Scientist: The target is a putative glycoside hydrolase from Rothia, with this sequence: TDENFLYGLAGFWVFGGGAFTGISATHHDAYDEIPHAPELSYDLGDPVGGIIAQKTAQTRAFTRGWAALNTGSKDVTVTVPSHLVDAANRPVPSSFTLRAHQGVVYRRKT

The starting design is a 72-residue minibinder: QRYADKKYIELFYNSLVEMMTSKADEIDEKYEGDNEKRFEAREKLFYYFFYLSKDGLVISIDGIELIIRVKQ

Folding the sequences together gives this model.
């Protein structure tokens, strides 16, 4: 689902720093399982710093965005930098609850 | 090129295993007594797969590959 996909994508940005090496089409016959998350197309730019932990949530700031994932089994309230928007271009609040195994990828408001 | 610390790759890998185990358990509970639906749901889940190698972590999600390389 999009939720599972976003967890993987958030971990890719946070732990890997966003070094994409390729994207290929799925060989899967069921198109319902193809990720449709707009965050896949985001280029967050370069890391601004290292990984910042907020309990089990792992977060990372980039020149054009921010990503976070909760690697633990309990919900965590995370503090979020200003000037970020979600995939619907809505402002991201300065804090929110990141559920167990939830990931998010946000971009800077242009 | 960006490289990840090995301990972070292992942390992420372990958390992916935990997430997938939880999702598989949910499927098993939801379709208890209906093996056909249970197998179908598990098959769809396992198109999300990943593996750890000495060079890093590869995550495949419905044919989209995300690659995180480890520092040597």
């Amino acid at each position: 689902t999009d939720e599972n996909f976003l967890y993987g994508l958030a971990g890719f940005w946070v732990f890997g720093g966003g070094a994409f090496t390729g994207i290929s089409a799925t060989h899967h016959d069921a198109y319902d399982e193809i990720p449709h998350a707009p965050e896949l197309s985001y280029d967050l730019g370069d890391p601004v710093g290292g990984i910042i932990a907020q309990k089990t949530a792992q977060t990372r700031a980039f020149t054009r965005g921010w990503a976070a994932l909760n690697t633990g089994s309990k919900d965590v309230t995370v503090t979020v930098p200003s000037h970020l928007v979600d995939a619907a271009n809505r402002p991201v609040p300065s804090s929110f609850t990141l559920r167990a195994h939830q990931g998010v990828v946000y971009r800077r408001k242009t | 090129q960006r490289y990840a610390d090995k301990k972070y790759i292992e942390l992420f890998y372990n958390s992916l295993v935990e997430m997938m185990t939880s999702k598989a358990d949910e499927i098993d509970e939801k379709y208890e007594g209906d093996n056909e639906k249970r197998f179908e749901a598990r098959e769809k889940l396992f198109y999300y797969f990943f593996y750890l190698s000495k060079d890093g972590l590869v995550i495949s999600i419905d044919g989209i590959e995300l690659i995180i390389r480890v520092k040597q």

What does the site look like?

Colleague: It is largely hydrophobic. The binder's first helix sets Tyr8, Phe12, Leu16 and Met19 against a target surface that includes Tyr7, Gly8, Gly11 and Phe15. From the binder's fifth strand, Ile64, Leu66 and Ile68 cover a patch containing target Leu9, Phe12, Pro35 and Leu40. All structures and binding effects here are computed estimates, untested by experiment.

Scientist: Each round is compared with the parent, the best design so far. What does I64K do?

Colleague: It underperforms severely in silico. Binder Ile64 rests on target Pro35 and Leu40, whereas the lysine variant cannot be placed reliably on the target. Its contacts are therefore unknown, but burying a charge among those nonpolar groups is probably costly. The starting design remains the parent.

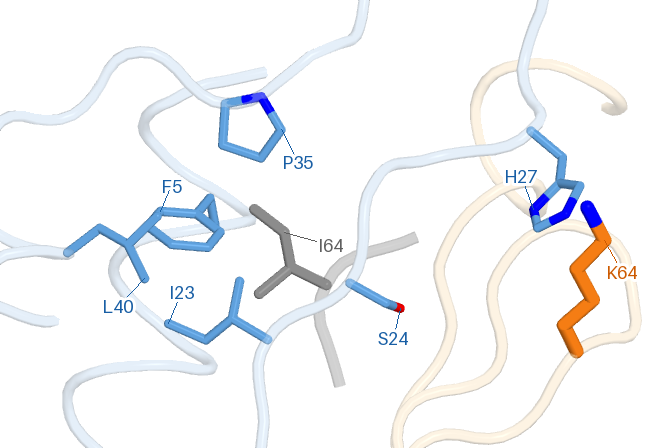
I64K is overlaid on the parent's pose, with the old side chain gray, the new one orange, and target residues including Phe5, Pro35 and Leu40 blue. These views use one predicted model apiece and draw its polar contacts as dashes; the discussion ignores those that don't recur across predictions.

Scientist: What about Y48D, in the third strand?

Colleague: It is computed to be about neutral and is not kept. Binder Tyr48 lies against target Asn4 and hydrogen-bonds to the backbone of Asn4 and Gly8. Aspartate bonds to target Tyr31 instead, while binder Met19 and Lys23 pick up target Asn4. The new interactions may offset the lost ones.

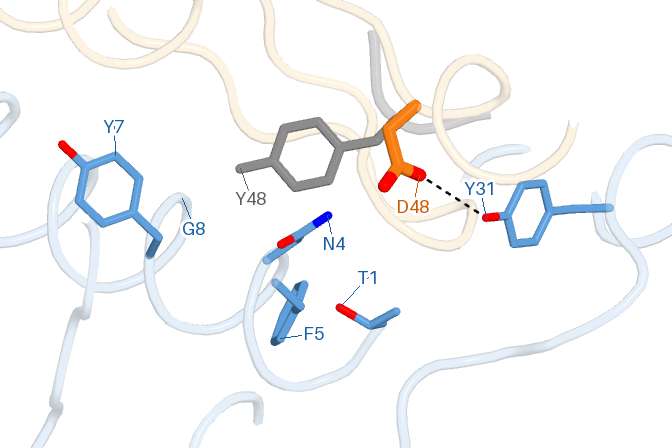
Y48D is shown with target Asn4, Gly8 and Tyr31.

Scientist: And F46R, in the same strand?

Colleague: That outperforms the parent in silico and is carried forward. Neither side chain holds a consistent contact with the target, and binder Ile64 loses its contact with target Pro35, so the contacts don't explain the gain. Arginine may simply suit a position outside the interface better than a hydrophobic ring does.

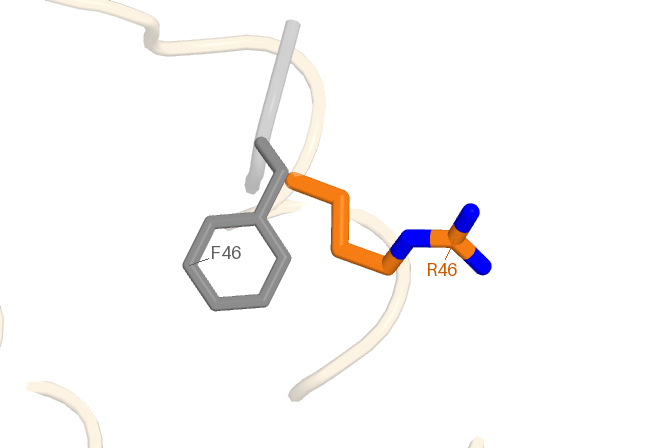
F46R is shown with no target residue near enough to draw.

Scientist: How do L16V and I68V fare together?

Colleague: The pair is computed to be strongly unfavorable and is dropped. In the binder's helix, Leu16 sits against target Tyr7, which valine only grazes. In the fifth strand, Ile68 spans target Phe12, Phe15 and Gly16, while valine reaches only Phe12. Both replacements remain hydrophobic but are shorter, suggesting that reach matters, although their effects can't be separated.

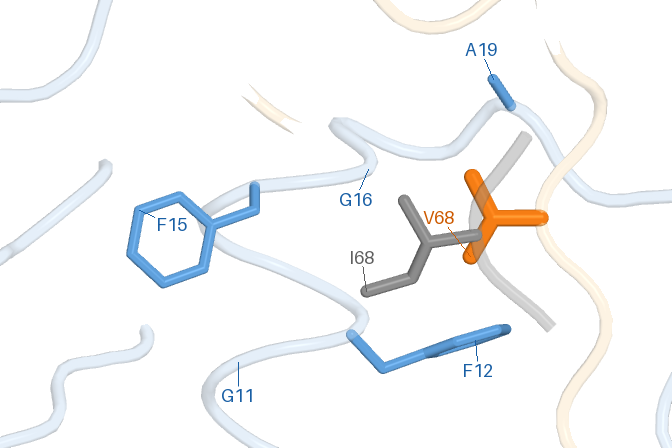
I68V is shown with target Phe12, Phe15 and Gly16.

Scientist: What happens with D62N plus E65T?

Colleague: This variant outperforms in silico and becomes the parent, with F46R retained. Binder Asp62, in a loop, touches target Pro35. Asparagine keeps that contact and adds a hydrogen bond to the backbone of target Glu33. At binder position 65, threonine gives up packing against target Thr26 but preserves the backbone-to-backbone bond with Ser24. Binder Ile64 also regains target Pro35. An amide can donate a hydrogen bond where a carboxylate cannot, and removing negative charge near target Glu33 may help, but neither mutation can be credited alone.

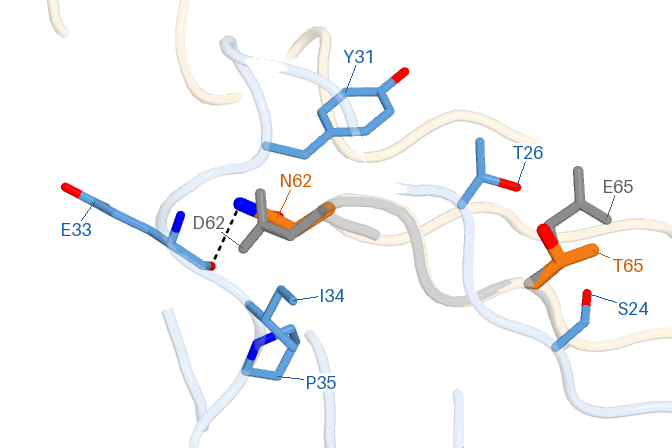
D62N and E65T are shown with target Ser24, Thr26, Glu33 and Pro35.

Scientist: What does I64A do to that parent?

Colleague: It underperforms by a wide margin in silico, so isoleucine stays. Binder Ile64 here nestles among target Phe5, Ala25, Ile34, Pro35 and Leu40, and alanine retains only Pro35. Together with the lysine result, this suggests that the pocket needs both bulk and nonpolar character.

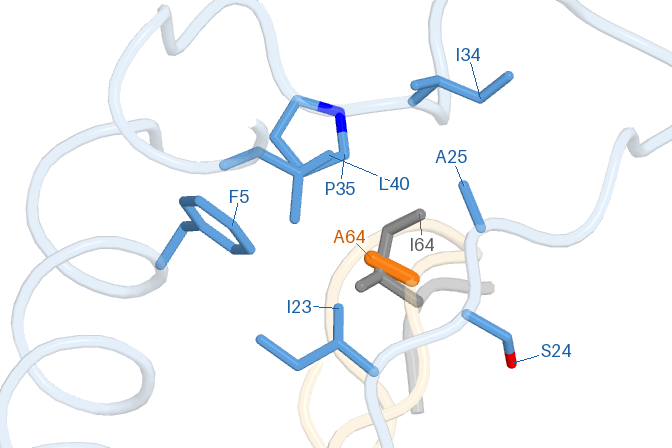
I64A is shown with target Phe5, Ala25, Ile34, Pro35 and Leu40.

Scientist: And L66I, further along that strand?

Colleague: It is computed to be unfavorable and is set aside. Binder Leu66 contacts target Gly8, Leu9, Phe12 and Ile23, while isoleucine keeps just Phe12. Binder Ile64 also loses target Leu40. Leucine and isoleucine are the same size, but isoleucine branches closer to the backbone, a shape that apparently fits this spot less well.

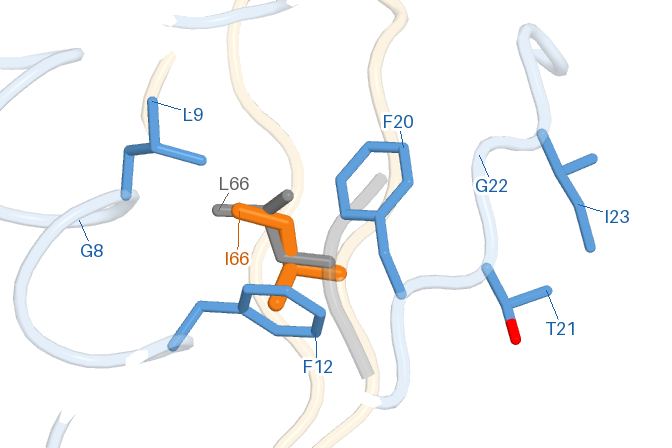
L66I is shown with target Gly8, Leu9, Phe12 and Ile23.

Scientist: How does the loop mutation L45G turn out?

Colleague: It is computed to be favorable and joins the parent. Binder Leu45 only brushes target Asn4, and glycine hardly meets target Glu33. Elsewhere, binder Glu18 gains contact with target His101, Met19 settles against target Asn4, and Lys23 hydrogen-bonds to that same asparagine, though some other contacts disappear. Glycine's backbone freedom may let the binder seat itself differently.

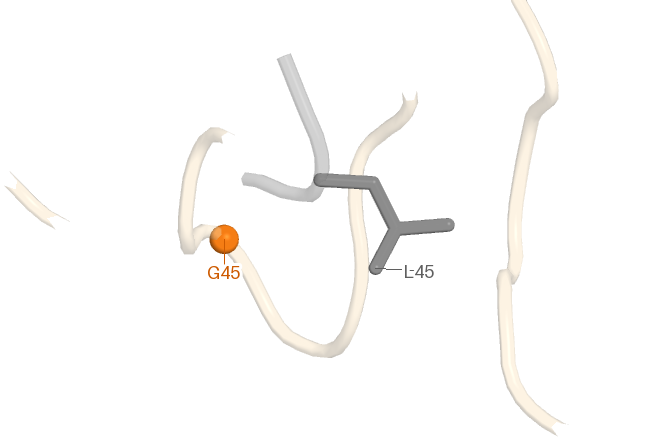
L45G is shown with the old binder overlaid on the new pose and no target residue near enough to draw.

Scientist: What about F12M with E18F, both in the first helix?

Colleague: They underperform heavily in silico, and neither is kept. Binder Phe12 covers target Tyr7, Gly8, Gly11, Phe15 and Leu69, and methionine loses Tyr7 and Gly8. At binder position 18, phenylalanine touches target His101, as glutamate does. A flat ring plausibly suits the shallow surface left by the target's glycines, but either mutation could cause the drop.

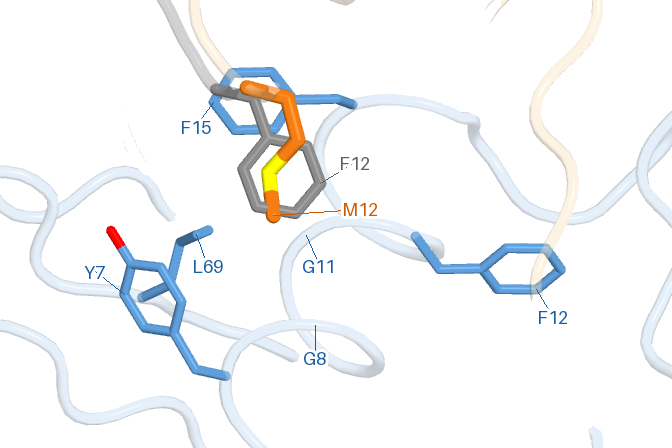
F12M is shown with target Tyr7, Gly8, Gly11, Phe15 and Leu69.

Scientist: What does Y48N give?

Colleague: A strongly unfavorable computed result, so tyrosine stays. In this parent, binder Tyr48 both touches and hydrogen-bonds to target Asn4, while asparagine finds no lasting partner. The bonds from binder Lys23 to target Asn4 and from binder Asn62 to target Glu33 also vanish. Aspartate may be tolerated here because it finds a substitute bond, though that round has a different parent.

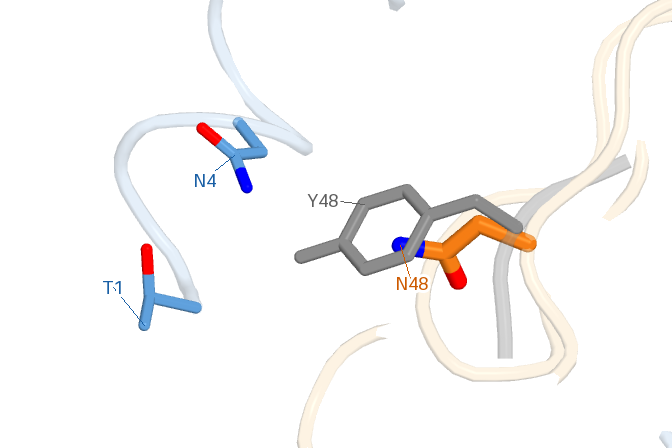
Y48N is shown with target Thr1 and Asn4.

Scientist: And R2G together with F12V?

Colleague: That combination greatly underperforms in silico and is discarded. Binder position 2, in a loop, only skims the target around Gly16 and Ala19 with either residue. At binder position 12, valine keeps only target Phe15 out of the ring's broad footprint. That loss is the likelier cause, although this round doesn't isolate it.

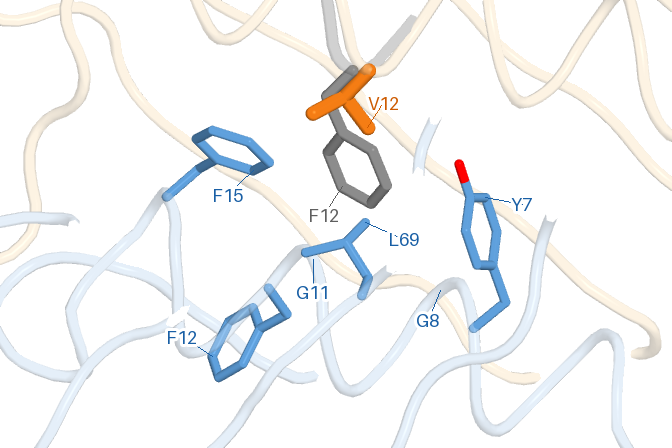
F12V is shown with target Tyr7, Gly8, Gly11, Phe15 and Leu69.

Scientist: How does I61F, in the fourth strand, compare?

Colleague: It comes out roughly level in silico, leaving the parent unchanged. Binder Ile61 touches target Phe5, and the larger ring also reaches Asn4 and Gly8. Binder Ile64 loses target Leu40, however, so gains and losses may cancel. A wider footprint need not improve predicted binding.

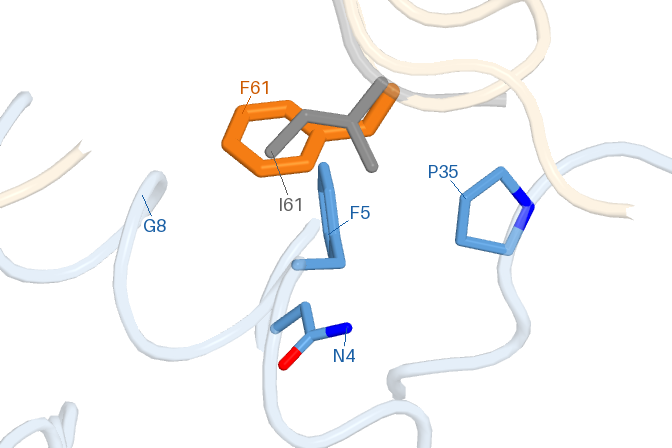
I61F is shown with target Asn4, Phe5, Gly8 and Pro35.

Scientist: What about T65Y, in the fifth strand?

Colleague: It is computed to be highly unfavorable, and threonine is retained. Binder Thr65 now makes only glancing contact with target Phe20 and Ser24, whereas tyrosine lies against Ser24. Binder Glu18 loses target His101, and binder Tyr48 shifts its hydrogen bond to the backbone of target Asn4. The bulky ring may disturb the binder's seating, but the local contacts offer no clear explanation.

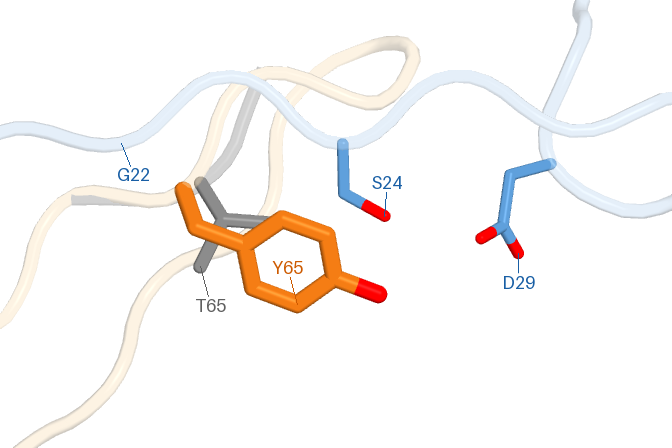
T65Y is shown with target Gly22, Ser24 and Asp29.

Scientist: What comes of pairing F12T with S15L?

Colleague: The variant underperforms sharply in silico and is not adopted. Threonine at binder position 12 scarcely reaches target Gly11 and Phe15, giving up the ring's packing. Binder Ser15 hydrogen-bonds to target Tyr7 and touches Thr71. Leucine contacts target Phe15 and Thr71, but its side chain cannot make that bond. Either loss could contribute.

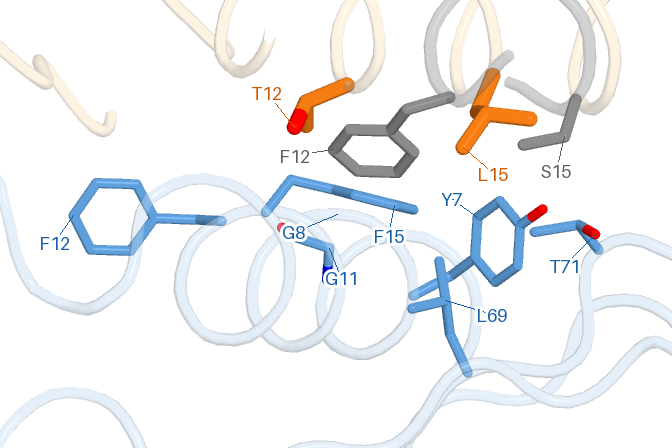
F12T and S15L are shown with target Tyr7, Gly11, Phe15 and Thr71.

Scientist: And E18Y on its own?

Colleague: Its computed effect is very unfavorable, so glutamate stays. Binder Glu18 rests against target His101, and tyrosine keeps that contact while adding Ser73, so lost packing there isn't the explanation. Perhaps the position prefers a charged, flexible side chain to a ring. This also cautions against blaming F12M alone for its result alongside E18F.

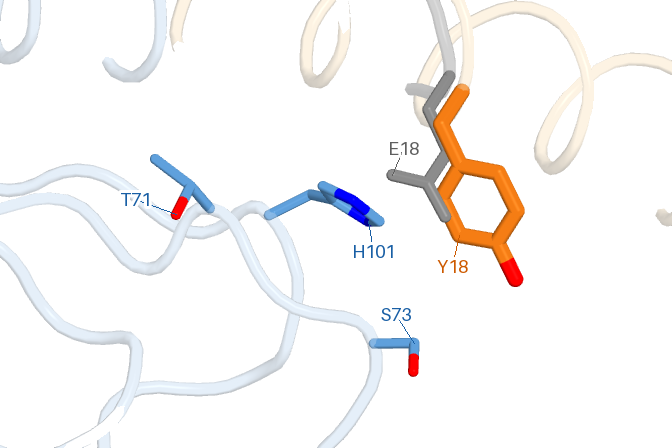
E18Y is shown with target Thr71, Ser73 and His101.

Scientist: What does Q1L do at the binder's N terminus?

Colleague: It makes essentially no difference in silico and is not carried forward. Binder Gln1 has no persistent target contact, and leucine merely grazes target Ala19, consistent with a peripheral position. Binder Arg46 gains a bond to the backbone of target Thr1, while binder Glu18 loses target His101, which suggests that this last contact is dispensable.

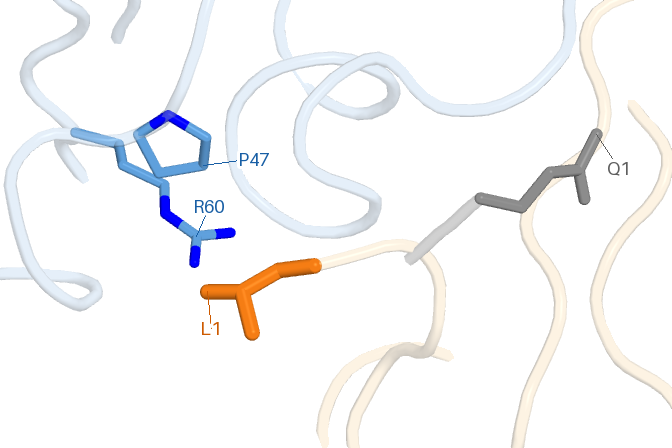
Q1L is shown with target Pro47 and Arg60, with the old binder overlaid on the new pose.

Scientist: Which design is best overall?

Colleague: The one carrying L45G, F46R, D62N and E65T. It far outperforms the starting design in silico, and its interface is predicted with confidence. Its sequence is: QRYADKKYIELFYNSLVEMMTSKADEIDEKYEGDNEKRFEAREKGRYYFFYLSKDGLVISINGITLIIRVKQ

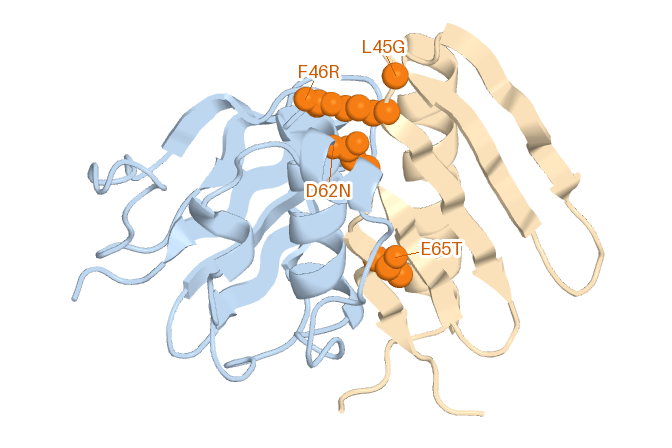
The whole final complex shows the target in pale blue and the binder in pale orange, with side chains that differ from the start as orange spheres.

Scientist: So what does this target want from a binder?

Colleague: The predictions favor closely fitted hydrophobic side chains. The clearest cases are binder Ile64, filling the pocket at target Phe5, Ile34 and Leu40, and binder Leu66, against target Leu9 and Phe12. Paired mutations also point, less directly, to binder Phe12 over the target's helical glycines, and to full-length side chains at binder Leu16 and Ile68.

Around that core, the favored design has hydrogen bonds from binder Ser15 to target Tyr7, from binder Lys23 and Tyr48 to target Asn4, and from binder Asn62 to the backbone of target Glu33. The predicted gains come from the binder's periphery: glycine at 45, arginine at 46, and asparagine at 62 together with threonine at 65. The predictions argue against adding charge or removing bulk at 64, changing the branching at 66, and placing asparagine at 48 or tyrosine at 18 or 65.